# A helical minibinder against a Chitinophaga DUF5071 protein

## The covered surface

The binder covers a patch of helices and loops on a DUF5071 domain-containing protein from Chitinophaga, where tryptophans, tyrosines and aliphatic side chains lie among charged, mostly acidic residues. All structures and binding outcomes here are computed predictions, and none comes from an experiment.

Target sequence: MKRYLPKQKLDMEAVEYLQTCNFADIRQDVPALLEWLQDLNWMVGDGIGDYLRPHVNEIKEDILPILLSDDDQWKYGIVICLLYTTTVKLDEAYLPVLQRMAADPVGEEKDWELDEWAEKILRKQV

Starting binder, 80 residues: MDEALREFLIEQLKEAREDFSRKMLEFAEENDPESREAYLDSLEEFLEYLKEATAEFGADDDLIDMMIRRLRMQIRANKR

Here is the predicted structure of the unmutated complex.
């Protein structure tokens, strides 16, 4: 199907091809790419993270629902691969959920250390 | 003298990373308890060498801290 969408967790050819794609051409498939950040055991997730990291503000409509969900492992993948590691100053839309995670972690967020990571991200914005 | 110790630790990290990479591919293909355990053992070994190298080199604490915490979390998540 789309050459830049991994067919399985070892599909590094797709990830390498993704690096050559213009963002505008793949924007509609960002939700599918973000699914690979749910489990960080596989190298495809890191490659997808590298590609999306400069675009975190452009894709906030796809990221914010994940941060507001109860899939805390997926939140962890988003934070590690995108929000903590980006060099881009985060859109203000990210601040309320990050502030909540830092001050009042719920579910398994503390087990994933999301309160500590959220605090680190917030410090970078100042 | 310091260079010899640094070279030894770098070589240990490279060997542990190569082993971790092999075990990760084997786990991805086999997806069974034995390959999963071997992968986790290789992660724990890499983490141990990373901690040892950090203690000797005094590298960028934020980057190394992130790598250490991520590896620890990855091990914990796989044991659930």
């Amino acid at each position: 199907m789309k050459r830049y969408l991994p067919k399985q967790k070892l599909d590094m050819e797709a990830v390498e091809y993704l690096q050559t794609c213009n963002f505008a051409d793949i924007r509609q498939d960002v939700p599918a790419l973000l699914e690979w950040l749910q489990d960080l055991n596989w190298m495809v997730g890191d490659g997808i993270g590298d590609y999306l990291r400069p675009h975190v503000n452009e894709i906030k409509e796809d990221i914010l629902p994940i941060l507001l969900s109860d899939d805390d492992q997926w939140k962890y993948g988003i934070v590690i691969c995108l929000l903590y590691t980006t060099t881009v100053k985060l859109d203000e839309a990210y601040l309320p959920v990050l502030q909540r995670m830092a001050a009042d972690p719920v579910g398994e967020e503390k087990d994933w250390e999301l309160d500590e990571w959220a605090e680190k991200i917030l410090r970078k914005q100042v | 003298m310091d260079e010899a110790l640094r070279e030894f630790l770098i070589e240990q990290l490279k060997e542990a990373r190569e082993d971790f990479s092999r075990k990760m591919l084997e786990f991805a293909e086999e997806n069974d308890p034995e390959s999963r355990e071997a992968y986790l053992d290789s992660l724990e070994e890499f983490l141990e060498y990373l901690k040892e190298a950090t203690a000797e080199f005094g590298a960028d604490d934020d980057l190394i801290d992130m790598m250490i915490r991520r590896l620890r979390m990855q091990i914990r998540a796989n044991k659930r």

Binder helix 1 lies against target K9, L10, W42 and M43, while Y39 of helix 2 hydrogen-bonds to target N41. Helix 3 crosses target Y76, I80, W112 and W117, and its arginines pair with target D46, E113 and E116. Mutations always refer to the binder, and each mutant is built on and compared with the baseline, the best design up to that point.

## Helix 3 and its flanking contacts

K51Q/L63D/M66L/L71A leaves predicted binding essentially unchanged, and the baseline stays. Of these positions, only 66 is in steady contact with the target: leucine keeps target Y84 and W117 and exchanges T85 for I80. Elsewhere, helix 1 gains contact with target N41 and M43, but binder F27 and A28 leave target W42, so gains and losses may cancel.

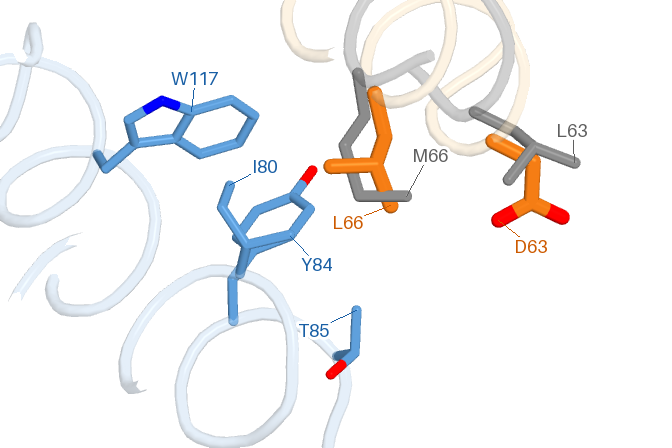
M66L and L63D with target I80, Y84, T85 and W117, showing old side chains in gray, new ones in orange and target residues in blue. Dashes in these pictures mark polar contacts in a single prediction; the text goes by what most predictions agree on, which may be fewer bonds.

A28H/R80N also comes out about level in the prediction and is not kept. Histidine loses the alanine's contacts with target K9, L10 and W42, and asparagine gives up the terminal arginine's salt bridge to target E108. Binder M24 and F27 also leave target W42. New contacts may compensate, as binder R17 reaches target L40 and D46 and binder F20 meets target N41.

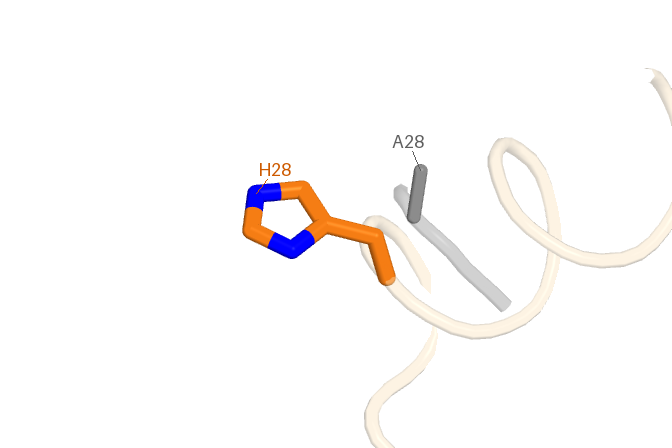
A28H, with the old binder laid onto the new pose and no target residue close enough to be drawn.

With M73Q/A77V, predicted binding is improved, and this mutant becomes the baseline. Glutamine retains the methionine's packing against target Y76 and W112, drops E113, and hydrogen-bonds to the target D111 backbone, a role previously held by binder R76. Valine keeps the alanine's contact with target W112 and offers it more nonpolar surface. Either change could account for the gain.

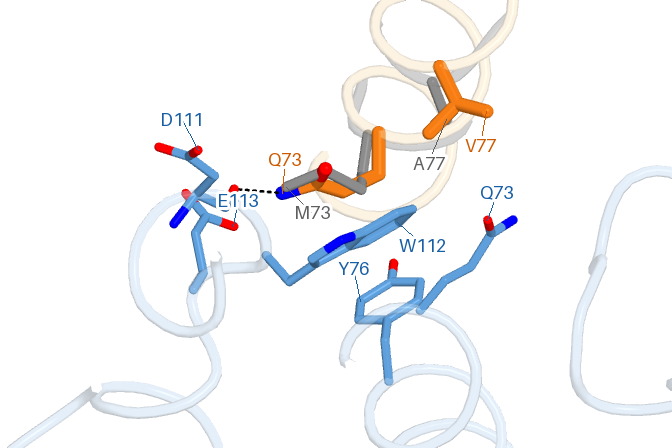
M73Q and A77V with target Q73, Y76, D111, W112 and E113.

L25V/M66L comes out ahead in the prediction and is carried forward. Position 25 in helix 1 only grazes target L10, before and after. In helix 3, leucine keeps target I80 and W117 but loses the methionine's reach to Y84 and T85. A less flexible side chain may suit this hydrophobic patch, but the contacts show no clear gain, and M66L also appeared in a neutral mutant.

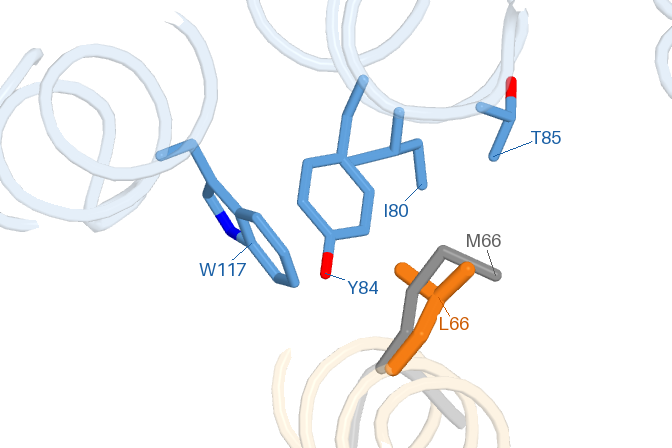
M66L with target I80, Y84, T85 and W117.

## The helix 1 patch and the polar face of helix 3

For A28V/R76N, the predicted effect is strongly negative. The model cannot place this mutant reliably, so its new contacts are unknown. In the baseline, binder A28 nestles against target K9, L10 and W42, and binder R76 rests on target D111. Branched valine may crowd the first site, or short asparagine may fail to reach the second.

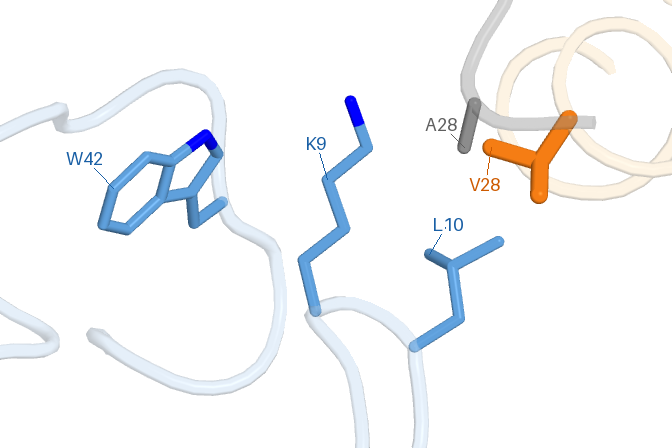
A28V with target K9, L10 and W42.

E29V/R69W is far less likely to bind, by the model, and has no dependable pose. Binder E29 had lain against target L10, while binder R69 had bridged target E113 and E116 and leaned on W117. Tryptophan would remove a repulsion with target K120, but it cannot form those salt bridges, plausibly the greater loss.

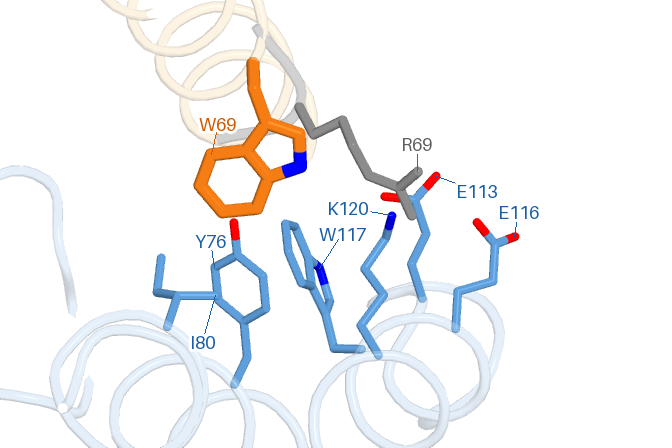
R69W, laid onto the earlier design's pose, with target Y76, I80, E113, E116, W117 and K120.

Q73F/R76L falls far behind in the prediction. Phenylalanine touches target Y76, D111, W112 and E113 but cannot make the glutamine's backbone hydrogen bond, and leucine loses the arginine's contact with target D111. Binder Q74 gains target L40 and N41, while binder M24, F27 and A28 part from target W42. Broader packing at one position does not appear to offset these losses.

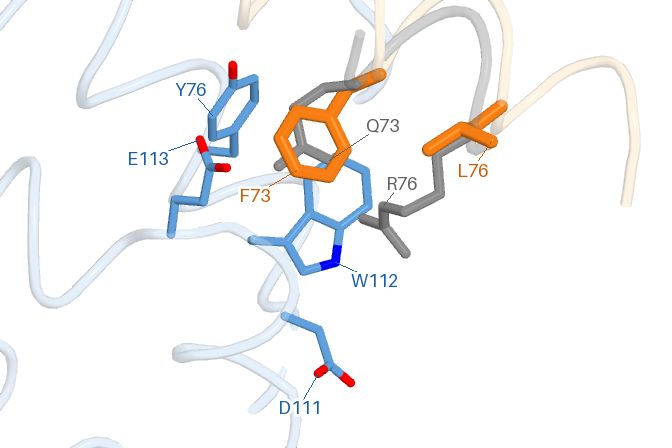
Q73F and R76L with target Y76, D111, W112 and E113.

Predicted binding is sharply reduced by A59G/D62E/Q73R/N78Q, with the pose left uncertain. Binder A59, in a loop, had no lasting target contact, and binder D62 only brushed target Y84. Suspicion therefore falls on binder Q73 and N78, which had hydrogen-bonded to target D111 and N41, respectively.

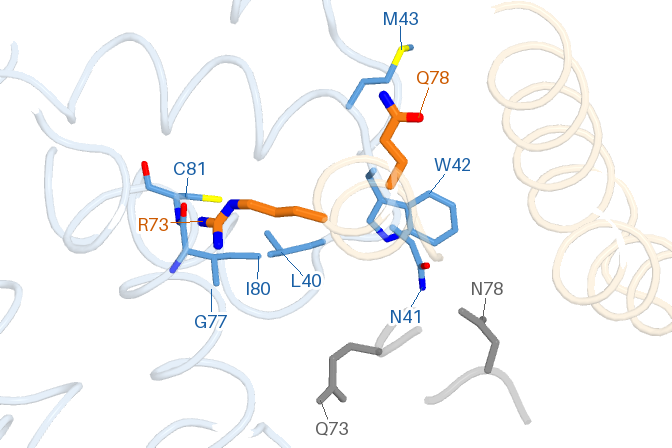
Q73R and N78Q, laid onto the earlier design's pose, with target L40, N41, W42, M43, G77, I80 and C81.

Q73R/N78Q alone also has a strongly negative predicted effect and an unresolved pose, so the pair suffices without A59G or D62E. Both replacements lengthen a hydrogen-bonding side chain, which may spoil its geometry, and arginine also brings a charge between target Y76 and W112. Their separate contributions remain unknown.

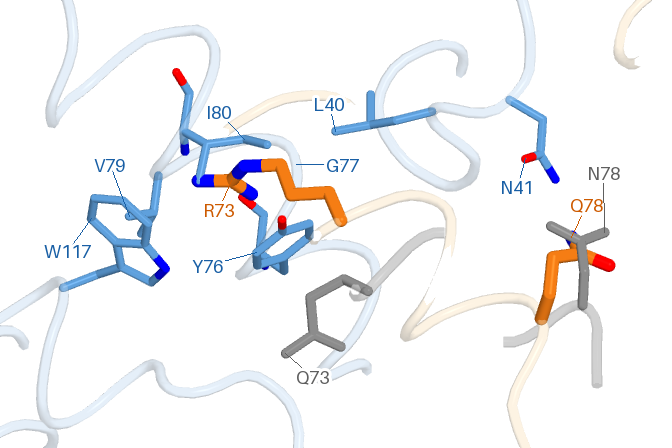
Q73R and N78Q, laid onto the earlier design's pose, with target L40, N41, Y76, G77, V79, I80 and W117.

R70G/R76G comes out well behind in the prediction, without a trustworthy placement. Binder R70 had packed against target L40, hydrogen-bonded to its backbone and formed a salt bridge with target D46. The glycines remove all of this, along with binder R76's contact with target D111, and may also destabilize helix 3.

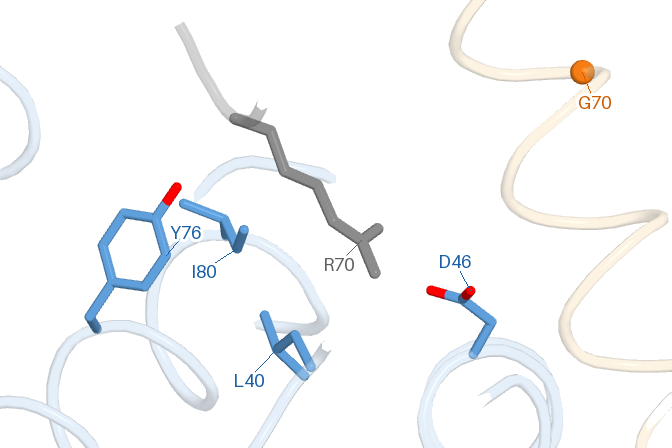
R70G, laid onto the earlier design's pose, with target L40, D46, Y76 and I80.

The model makes R70A/Q73M much less likely to bind. Alanine only skims target Y76, abandoning L40 and D46. Methionine returns to target Y76, W112 and E113, and binder R76 resumes its hydrogen bond to the target D111 backbone. Helix 1 gains a contact between binder V25 and target M43 but leaves target W42. Because this restores the starting arrangement at position 73, losing binder R70 is the likelier main cause, though it is not isolated.

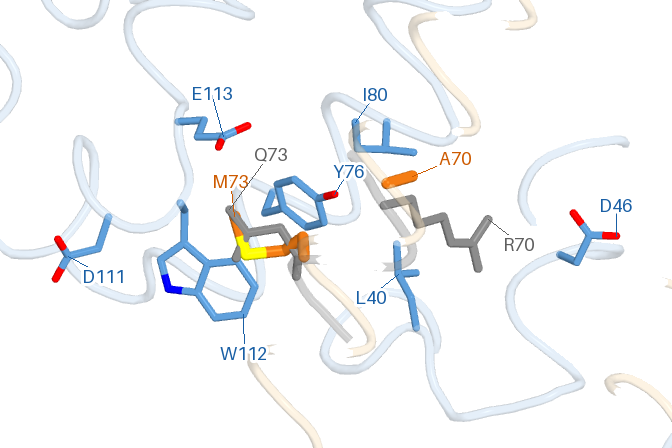
Q73M and R70A with target L40, D46, Y76, I80, D111, W112 and E113.

R69K/Q73N/R76H/R80K greatly reduces predicted binding and leaves the pose in doubt. The original residues had engaged the target's acidic E108, D111, E113 and E116. Lysine preserves charge but lacks arginine's broad hydrogen-bonding head, while asparagine and histidine are shorter than the residues they replace. Reach and shape may therefore matter alongside charge.

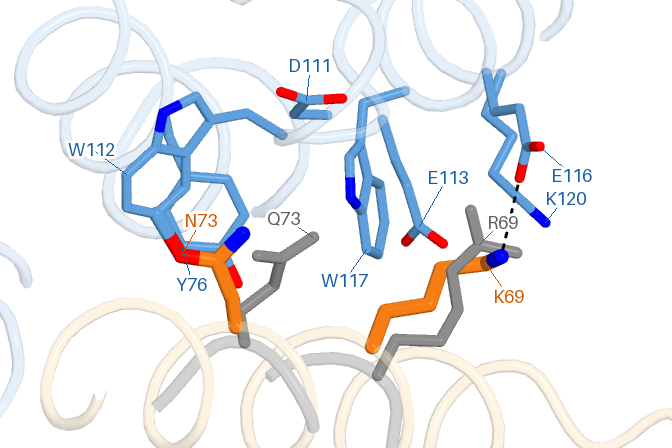
R69K and Q73N with target Y76, D111, W112, E113, E116, W117 and K120.

## The periphery and the central contacts

D65L/R80P lands far behind in the prediction, with no settled pose. Binder D65 had only a marginal contact with target K120, and binder R80 had paired with target E108. That salt bridge was also lost in the neutral A28H/R80N mutant, so these contacts do not readily explain the drop.

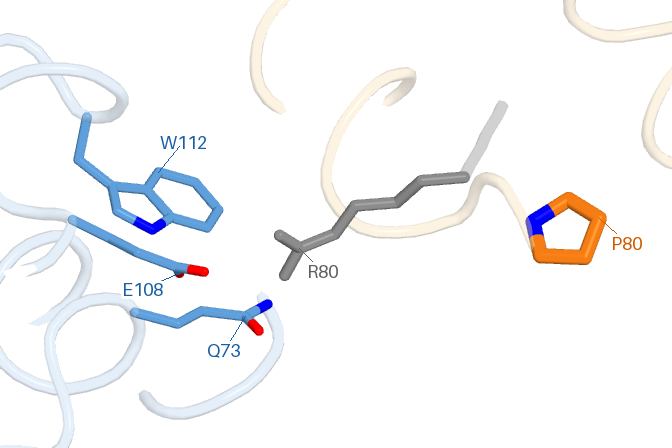
R80P, laid onto the earlier design's pose, with target Q73, E108 and W112.

For S21I/R22E/P33A/A59I, the predicted effect is positive, and the mutant becomes the baseline. None of these positions had a steady hold on the target, and afterwards only binder I21 lightly touches target M43. The contacts explain little. Replacing proline in helix 2 or lowering the binder's net charge could help indirectly, but neither is tested alone.

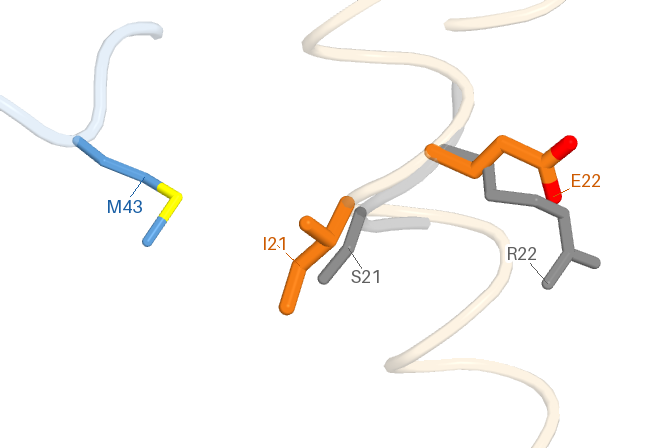
S21I and R22E with target M43.

With A28V/R76Y, predicted binding is heavily reduced and no reliable pose emerges. Binder R76 now lies against both target D111 and W112, and tyrosine would supply an aromatic surface there but no positive charge. Valine may again crowd target K9, L10 and W42. Both A28V mutants also replace binder R76, so the two effects cannot be separated.

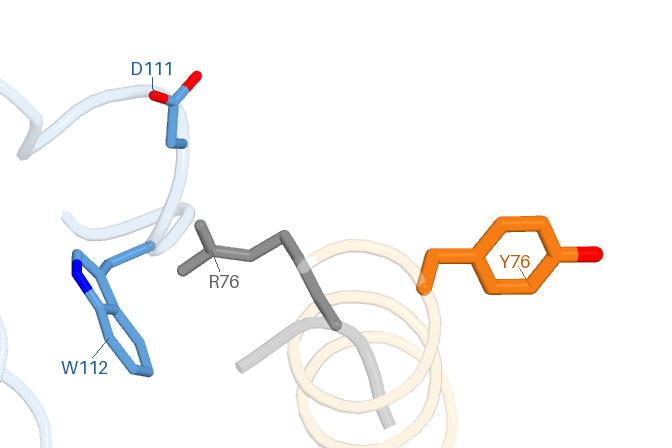
R76Y, laid onto the earlier design's pose, with target D111 and W112.

F27W/A28L/R70Q/Q73E is far less likely to bind, according to the model, which cannot position it with confidence. The helix 1 mutations enlarge residues already in contact with target W42. In helix 3, R70Q removes the charge that paired with target D46, and Q73E would place an acid near target D111 and E113. Crowding and unfavorable electrostatics are both plausible.

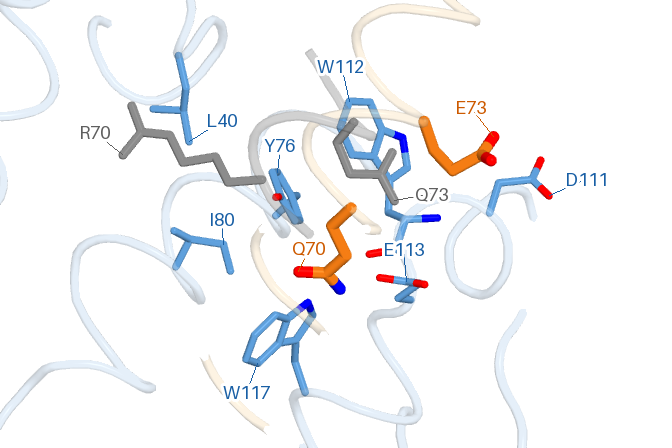
R70Q and Q73E, laid onto the earlier design's pose, with target L40, Y76, I80, D111, W112, E113 and W117.

D62E/L66S/R70F/N78D trails the baseline widely in the prediction, and its pose is undetermined. Binder D62 had merely grazed target Y84, whereas binder L66 covers target I80, Y84 and W117 in this baseline, a nonpolar patch that serine would fill poorly. Phenylalanine cannot reproduce the arginine's polar bonds to target L40 and D46, and aspartate alters the hydrogen-bond partner of target N41.

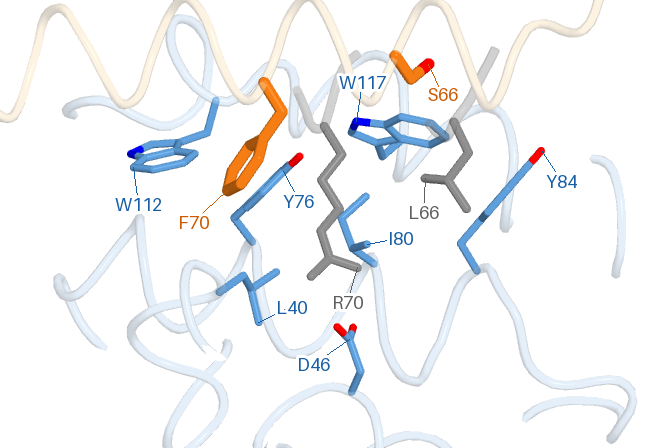
L66S and R70F, laid onto the earlier design's pose, with target L40, D46, Y76, I80, Y84, W112 and W117.

## The resulting interface

The best design carries S21I/R22E/L25V/P33A/A59I/M66L/M73Q/A77V. It comes out far ahead of the start in the prediction, with a confidently modelled interface.

Final binder: MDEALREFLIEQLKEAREDFIEKMVEFAEENDAESREAYLDSLEEFLEYLKEATAEFGIDDDLIDLMIRRLRQQIRVNKR

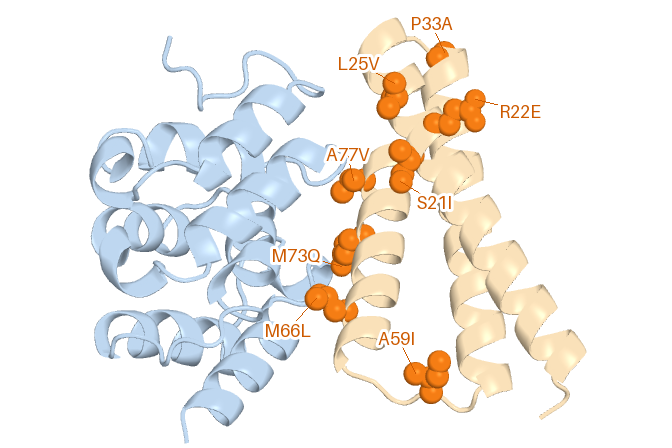
The whole final complex, with the target in pale blue, the binder in pale orange and side chains that differ from the start as orange spheres.

Every mutant combines mutations, so preferences at single positions are inferred. The predictions favor a helix 3 with arginine at 69 for target E113 and E116, at 70 for target L40 and D46, and at 76 for target D111 and W112. Alongside these, they favor leucine at 66 on the target's I80/Y84/W117 patch, valine at 77 on target W112, and neutral amides of the right length: glutamine at 73 for the target D111 backbone and asparagine at 78 for target N41.

Binder M24, F27 and a small A28 cover target W42, and binder Y39 adds a hydrogen bond to target N41, although the helix 1 contacts and binder R80's salt bridge can be traded away without a predicted cost in one mutant. The predictions weigh against combinations that replace the helix 3 arginines at 69, 70 or 76, put charge or an aromatic ring at 73, or introduce branched bulk at 28.